Researcher: The target, a DUF4406 domain-containing protein from Sphingobacteriaceae, is: MNKPKLYISGAITGKPDLNRTKFANATKTFRDLGYIVVNPHEICYDLKEDEWNQCMRRCIIALMDCDTVILLDDWQSSTGATVEYQLAFGIGMEVFNIDLFLKCIQP

The starting nanobody, numbered sequentially along its chain, is: EVQLVESGGGLVRAGGSLRLSCAASLRGFTLDDVALGWFRQDPGKEREFVAAIEGAFGITSYPDSVKGRFTISKDNARNAVYLQMNNLKPEDTAVYYCAVSLSLDLRPERFRYWGQGTQVTVSS

In silico complex, binder last:
């Protein structure tokens, strides 16, 4: 593959609008640059906020099909993002803070 | 912008100890955002991985040649990375380089930013 498949990871629970805008903006940014991007809110579009376990299981399955995790700036406050980080680390995926990844891909 | 400056090298007898320091300037980032490492190189040879620590949880990795003798650590308040080297052997003689990877994983090939190095010499 010429470009890695990206998974966007960050804080959802307890954030205004579950951070949907932050995830959507990151997703659009990388899709405009030609990346295949997984956004957890798109994976869990049909689940309610109290169905966290179901969303997390779907997201883990989607994560395992990705090459690289992109961490949003608030990720360390999130139990879900922490699980995603540790899984990605354990199976050998690249993991970047979003701002660092953007610097890596600039000409 | 990443700038790394090593210090603490010198001459030590076999069986001795040294502690290397690396002052890291990571504009816009902290040590928690990156992976940090130490590599070493003899003249005419390729750089050899020595130690790494990832910034988020402090997970470490070492090759068997130094495991149990060397310890990497970081100090976020000082923006510093350390390598404690115990029970030094003549084969540990090398220039030691501090390194940074912008990915949080510990694979040696991911480290792309390097300091200028500090000489460690272990005499018999």
């Amino acid at each position: 593959m010429n470009k890695p498949k990206l998974y966007i990871s960050g804080a959802i629970t307890g954030k205004p609008d579950l951070n949907r805008t932050k995830f959507a903006n990151a997703t659009k940014t990388f899709r405009d640059l030609g990346y295949i991007v997984v956004n957890p809110h798109e994976i869990c579009y049909d689940l309610k906020e109290d169905e966290w376990n179901q969303c997390m299981r779907r997201c883990i399955i989607a994560l395992m099909d990705c090459d690289t995790v992109i961490l949003l700036d608030d990720w360390q406050s999130s139990t879900g993002a922490t699980v995603e980080y540790q899984l990605a680390f354990g199976i050998g995926m690249e993991v970047f803070n979003i701002d660092l990844f953007l610097k890596c891909i600039q000409p | 912008e990443v700038q790394l400056v090593e210090s603490g090298g010198g001459l030590v007898r076999a069986g001795g100890s040294l502690r290397l320091s690396c002052a890291a300037s990571l504009r816009g980032f902290t040590l928690d955002d990156v992976a940090l490492g130490w590599f070493r190189q003899d003249p005419g040879k390729e750089r050899e991985f020595v130690a790494a620590i990832e910034g988020a949880f402090g997970i470490t990795s070492y090759p068997d040649s130094v495991k149990g003798r060397f310890t990497i650590s970081k100090d976020n308040a000082r923006n510093a990375v350390y390598l404690q080297m115990n029970n030094l052997k003549p084969e540990d003689t090398a220039v030691y380089y501090c390194a940074v990877s912008l990915s949080l994983d510990l694979r040696p090939e991911r480290f792309r930013y390097w300091g200028q190095g500090t000489q460690v010499t272990v005499s018999s």

Where do they meet?

Modeller: The binder's CDR2 lies against the target's helical Trp75, Tyr85 and Phe89. CDR3 runs along a target strand carrying Glu94, Val95 and Phe96, while CDR1 reaches the target's Leu100 and Lys103. All structures and binding outcomes here come from computation, not measurement.

Researcher: Binder Arg27 grazes target Lys103, binder Leu102 rests on target Leu100 and Cys104, and binder Leu106 on target Phe89. How does R27H/L102Q/L106F look for binding?

Modeller: Poor; predicted binding deteriorates sharply, and no reliable complex emerges. A polar glutamine may suit that hydrophobic patch badly, but the effects of the changes cannot be separated.

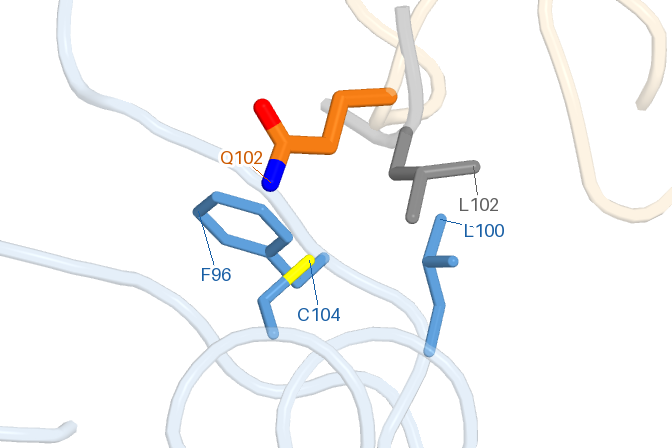
L102Q beside target Phe96, Leu100 and Cys104, with the old side chain gray, the new one orange and target residues blue. Here and below, any dashes link polar atoms that lie close in one sampled model; only those that persist from model to model count as bonds in the text.

Researcher: Does L102S alone, replacing that same leucine against target Leu100 and Cys104, make this a better binder?

Modeller: No, a far worse one is predicted, again without a dependable pose. Serine is small and polar, so it probably leaves uncovered the nonpolar surface that leucine shields.

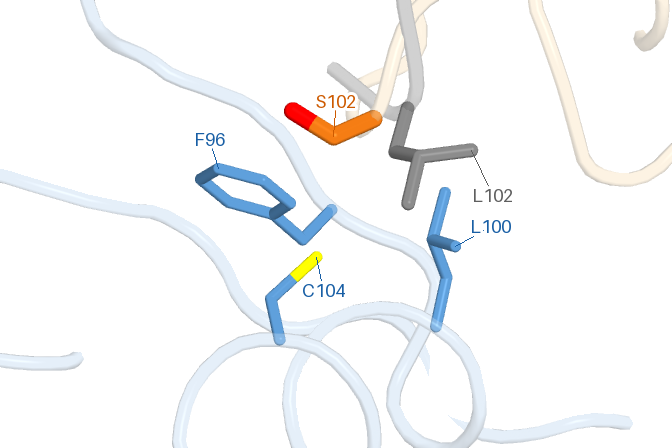
L102S with target Phe96, Leu100 and Cys104.

Researcher: Binder Leu104 contacts target Tyr85 and Val95, and its backbone hydrogen-bonds to that of Val95. How does L104F fare against the parent sequence, the best so far?

Modeller: It fares better in the prediction and becomes the parent sequence. Phenylalanine keeps those interactions and also reaches target Leu71 and Asn97, so the ring probably fills space that leucine leaves open. The gain comes even though binder Leu102 loses target Leu100 and binder Ser103 loses a hydrogen bond to the Val95 backbone.

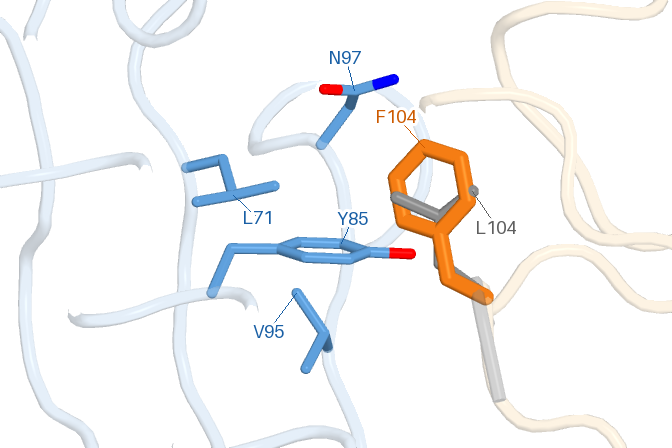
L104F among target Leu71, Tyr85, Val95 and Asn97.

Researcher: Binder Phe57 now sits against target Trp75, Thr82 and Tyr85. Is complex formation favoured or disfavoured by F57Y?

Modeller: Favoured, as modelled, so it is carried forward. Tyrosine stays on Trp75 and Tyr85 but loses Thr82. Elsewhere, binder Ser103 regains its bond to target Val95, and binder Leu102 meets target Phe96. The benefit may be indirect, since the tyrosine's own contacts do not explain it.

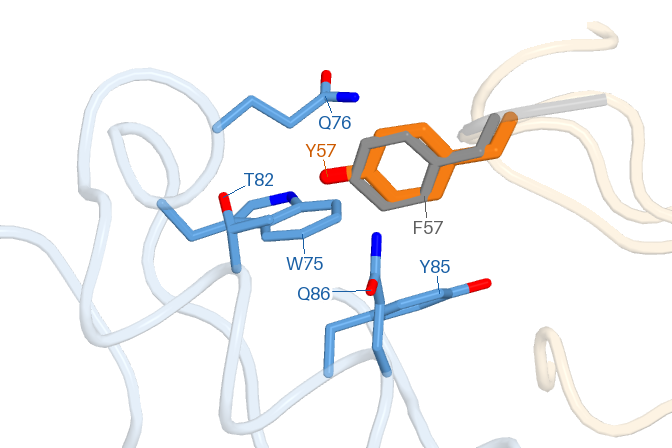
F57Y with target Trp75, Thr82 and Tyr85.

Researcher: Binder Leu106 leans on target Phe89. Is L106R worth pursuing for binding?

Modeller: No, it is predicted to bind much worse, with no trustworthy placement on the target. In this sequence, a flexible, charged side chain may be a poor substitute for a compact hydrophobic one.

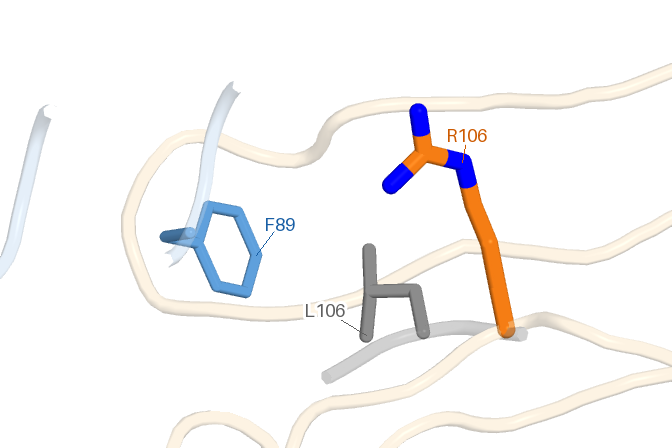
L106R next to target Phe89.

Researcher: Binder Arg110 lies against target Glu94 and forms a salt bridge with it. I need a binder at least as good as the parent sequence. Does R110F clear that bar?

Modeller: No, its predicted binding falls far short. Phenylalanine still touches Glu94 but cannot pair with its charge, which is the likely cost. Binder Arg107 settles against target Gly92, but binder Leu102 loses target Phe96, and the bond from binder Ser103 to target Val95 disappears.

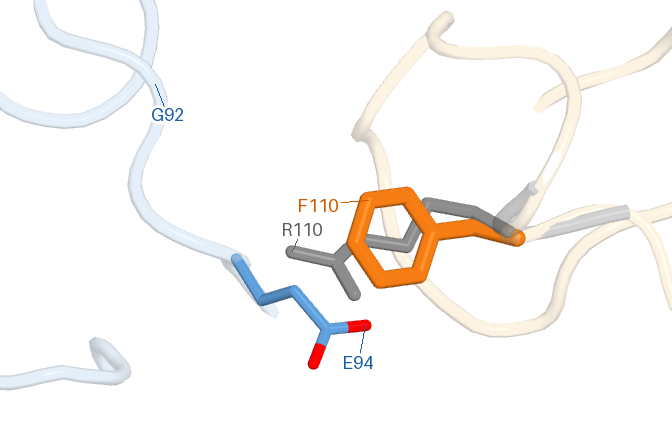
R110F with target Gly92 and Glu94.

Researcher: Binder Thr30 has no lasting target contact, binder Asp105 skims target Phe89, Gly92, Met93 and Glu94, and binder Leu106 rests on Phe89. How does T30S/D105T/L106R look?

Modeller: Promising: predicted binding improves, and all three changes enter the parent sequence. Binder Arg106 lies across target Phe89 and Gly90, while Thr105 makes only glancing contact and Ser30 nothing steady. Binder Tyr57 gains a hydrogen bond to target Thr82, binder Ser103 moves its bond from target Val95 to Glu94, and binder Leu102 leaves target Phe96.

L106R alone did badly on the same parent sequence, so its effect depends on the accompanying changes. Removing the binder's aspartate may relieve repulsion from target Glu94, though no candidate isolates that change.

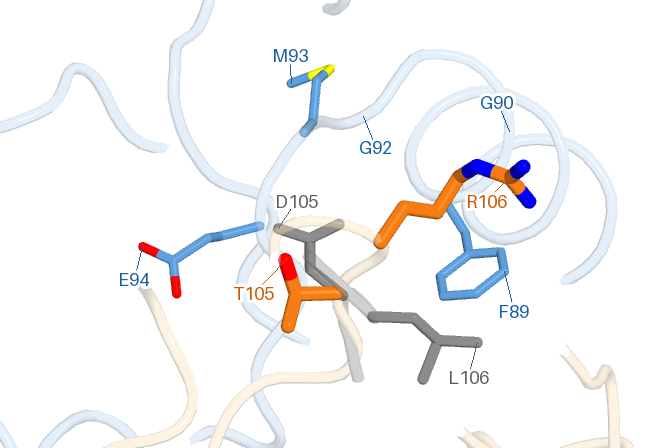
D105T/L106R with target Phe89, Gly90, Gly92, Met93 and Glu94.

Researcher: With binder Arg106 on target Phe89 and Gly90, does R106S make a better binder?

Modeller: No, the predicted binding is much weaker. Serine hardly reaches Phe89, and binder Ala56 loses target Tyr85. The position seems to need enough length to cover the Phe89 ring, which leucine and arginine can both supply in a suitable sequence.

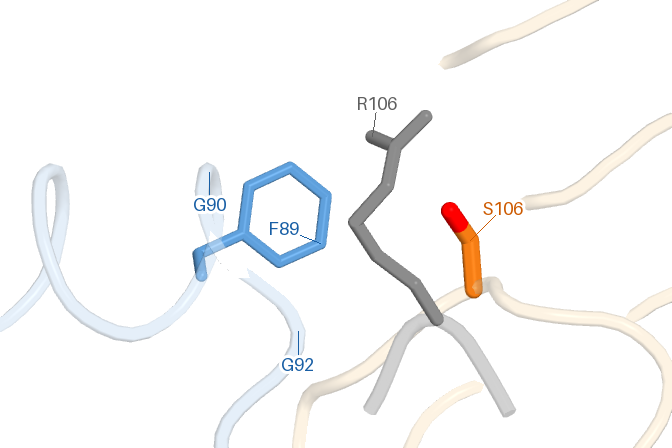
R106S with target Phe89, Gly90 and Gly92.

Researcher: Binder Phe29 touches target Leu100 and Lys103, and binder Ala56 touches target Trp75 and Tyr85. How does F29Y/A56H compare with the parent sequence?

Modeller: It fares far worse in the prediction. Binder Tyr29 keeps the same partners, but His56 trades target Tyr85 for Gln76, and neighbouring Tyr57 loses both target Trp75 and its bond to Thr82. Histidine may crowd a spot that fits alanine, although F29Y could share the blame.

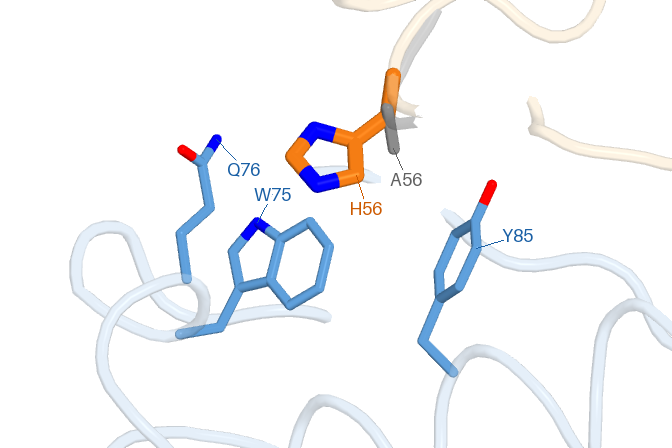
A56H with target Trp75, Gln76 and Tyr85.

Researcher: Binder Leu102 contacts target Leu100 and Cys104 in the parent sequence. Is complex formation favoured or disfavoured by L102I?

Modeller: Disfavoured, according to the prediction. Isoleucine keeps Cys104 but touches target Phe96 in place of Leu100. It is as hydrophobic as leucine and branches closer to the backbone, so shape probably matters here as well as nonpolar character.

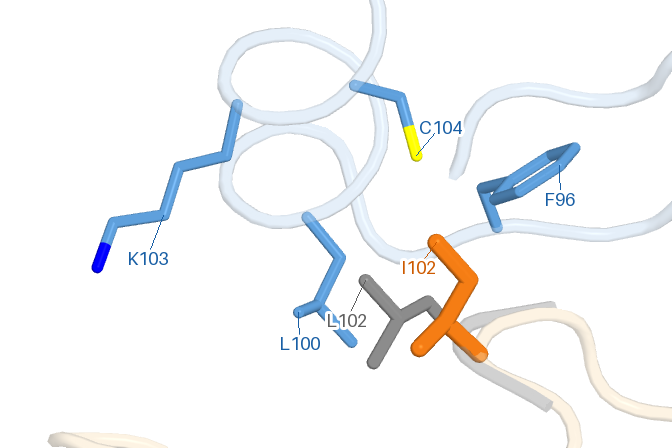
L102I with target Phe96, Leu100, Lys103 and Cys104.

Researcher: Binder Thr105 only brushes target Phe89, Met93 and Glu94. Is T105L worth pursuing?

Modeller: No, it is expected to bind far worse, and no convincing pose is found. Such light contacts do not explain so large a loss. A bulkier, wholly nonpolar residue might disturb the shape of CDR3 or sit badly beside target Glu94.

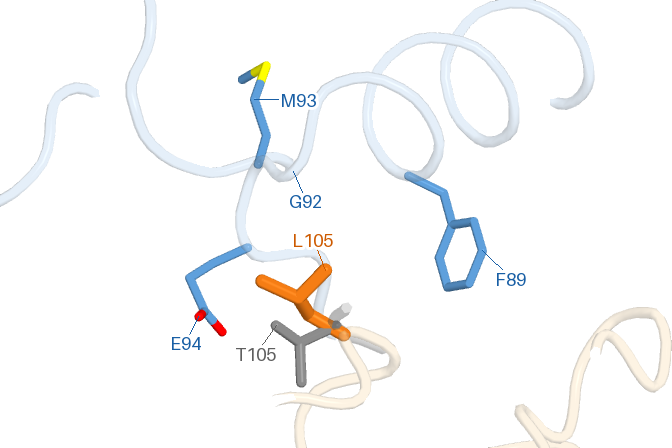
T105L with target Phe89, Gly92, Met93 and Glu94.

Researcher: Binder Tyr57 rests on target Trp75 and Tyr85 and hydrogen-bonds to Thr82. Does Y57F at least equal the parent sequence?

Modeller: Yes, it roughly matches it in predicted binding, and the parent sequence keeps tyrosine. Phenylalanine gives up the hydrogen bond but contacts target Trp75, Thr82, Tyr85 and Gln86. The ring seems to do most of the work, and tyrosine's earlier advantage apparently depends on the surrounding sequence.

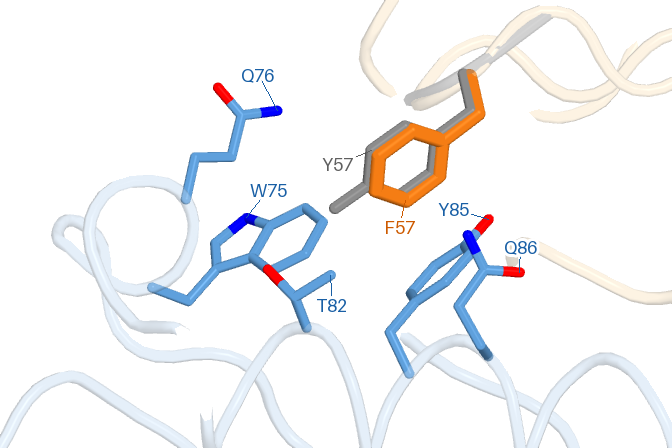
Y57F with target Trp75, Thr82, Tyr85 and Gln86.

Researcher: Binder Phe104 nestles against target Leu71, Tyr85 and Val95, with its backbone bonded to Val95. How does F104M look for binding?

Modeller: Poor; modelled binding declines. Methionine keeps the backbone bond and Tyr85 but loses the packing against Leu71 and Val95. Binder Ser103 also switches its hydrogen bond from target Glu94 back to Val95. Like leucine, methionine probably fills this space less well than a broad, rigid ring.

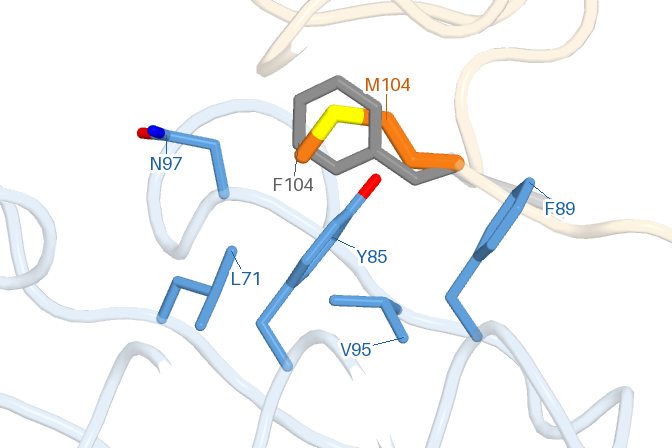
F104M among target Leu71, Tyr85, Phe89 and Val95.

Researcher: Binder Val34 is in marginal contact with target Leu100, and binder Ile59 lies on target Phe89. Does V34I/I59Y make a better binder?

Modeller: No, predicted binding is about the same, so neither change is kept. Binder Ile34 remains marginal, while Tyr59 stays on Phe89 and adds a hydrogen bond to target Gln86. That bond may do little more than replace bonds to water.

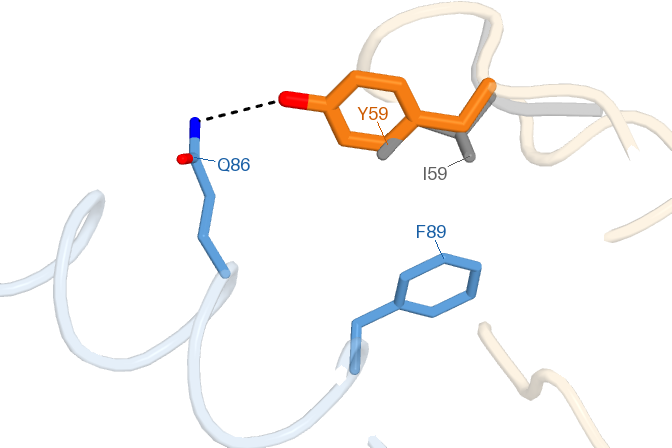
I59Y with target Gln86 and Phe89.

Researcher: Binder Ile59 touches target Phe89, while binder Ser103 lies against target Glu94 and Phe96 and hydrogen-bonds to Glu94. How does I59K/S103N fare against the parent sequence?

Modeller: Far worse by prediction, with no credible bound arrangement. Lysine puts a charge at a hydrophobic contact, and asparagine may be too large for serine's place along the target strand. Either or both could be responsible.

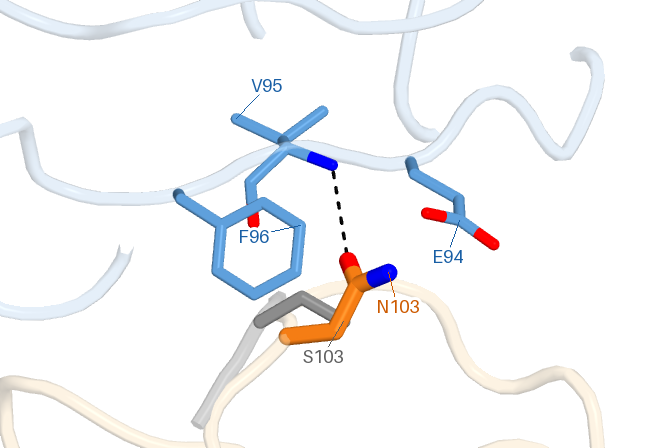
S103N with target Glu94, Val95 and Phe96.

Researcher: Neither Gly28 nor Ala35 in the binder's CDR1 makes a persistent target contact. Is complex formation favoured or disfavoured by G28S/A35S?

Modeller: Favoured in the prediction, and both changes are kept. Binder Ser28 just grazes target Lys103 and Ser35 has no stable contact, so the interface offers little explanation. Replacing a flexible glycine could steady the loop, but neither change can be credited alone.

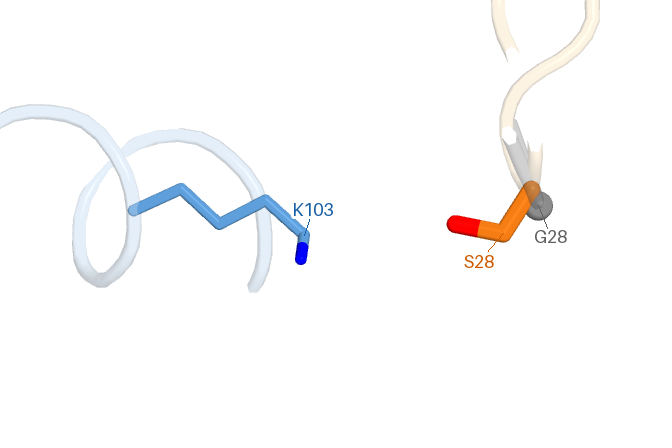
G28S near target Lys103.

Researcher: Which design is best overall?

Modeller: That candidate, which differs from the start by G28S/T30S/A35S/F57Y/L104F/D105T/L106R. Its predicted binding is far better than the starting nanobody's, and its interface is modelled with confidence.

Its sequence is: EVQLVESGGGLVRAGGSLRLSCAASLRSFSLDDVSLGWFRQDPGKEREFVAAIEGAYGITSYPDSVKGRFTISKDNARNAVYLQMNNLKPEDTAVYYCAVSLSFTRRPERFRYWGQGTQVTVSS

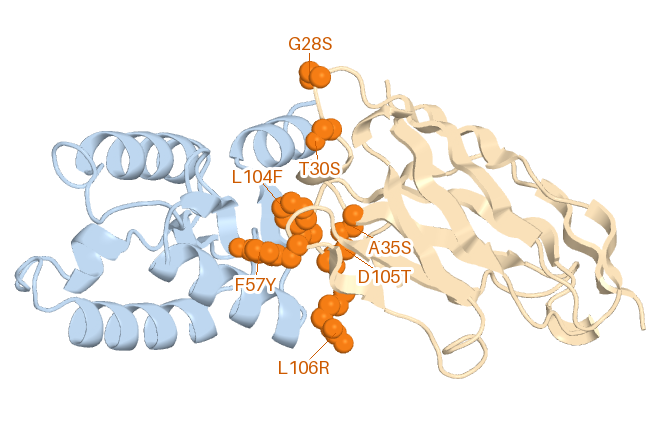
The whole final complex, with the target pale blue, the binder pale orange and side chains that differ from the start as orange spheres.

Researcher: What does this target want from a binder?

Modeller: The predictions favour a hydrophobic centre with polar partners for target Glu94. At binder position 104 they favour phenylalanine, set among target Leu71, Tyr85, Phe89 and Val95, with its backbone bonded to Val95. Binder position 102 does best with leucine by target Cys104. Binder Arg110 supplies the salt bridge to Glu94, and Ser103 a hydrogen bond. Binder position 106 needs a long side chain over target Phe89, with arginine favoured only alongside D105T/T30S.

In CDR2, the favoured designs keep a small Ala56 and either aromatic ring at 57 against target Trp75 and Tyr85. They also keep Glu54 bonded to Tyr85, and Ile59 on Phe89, where tyrosine appears tolerated. In CDR1, Phe29 rests on target Leu100, and the best design has serines at 28 and 35.

The predictions argue against serine or isoleucine at binder position 102, methionine at 104, leucine at 105, serine at 106 and phenylalanine at 110. Histidine at 56, lysine at 59 and asparagine at 103 are also suspect, though each appears only in combination with another change.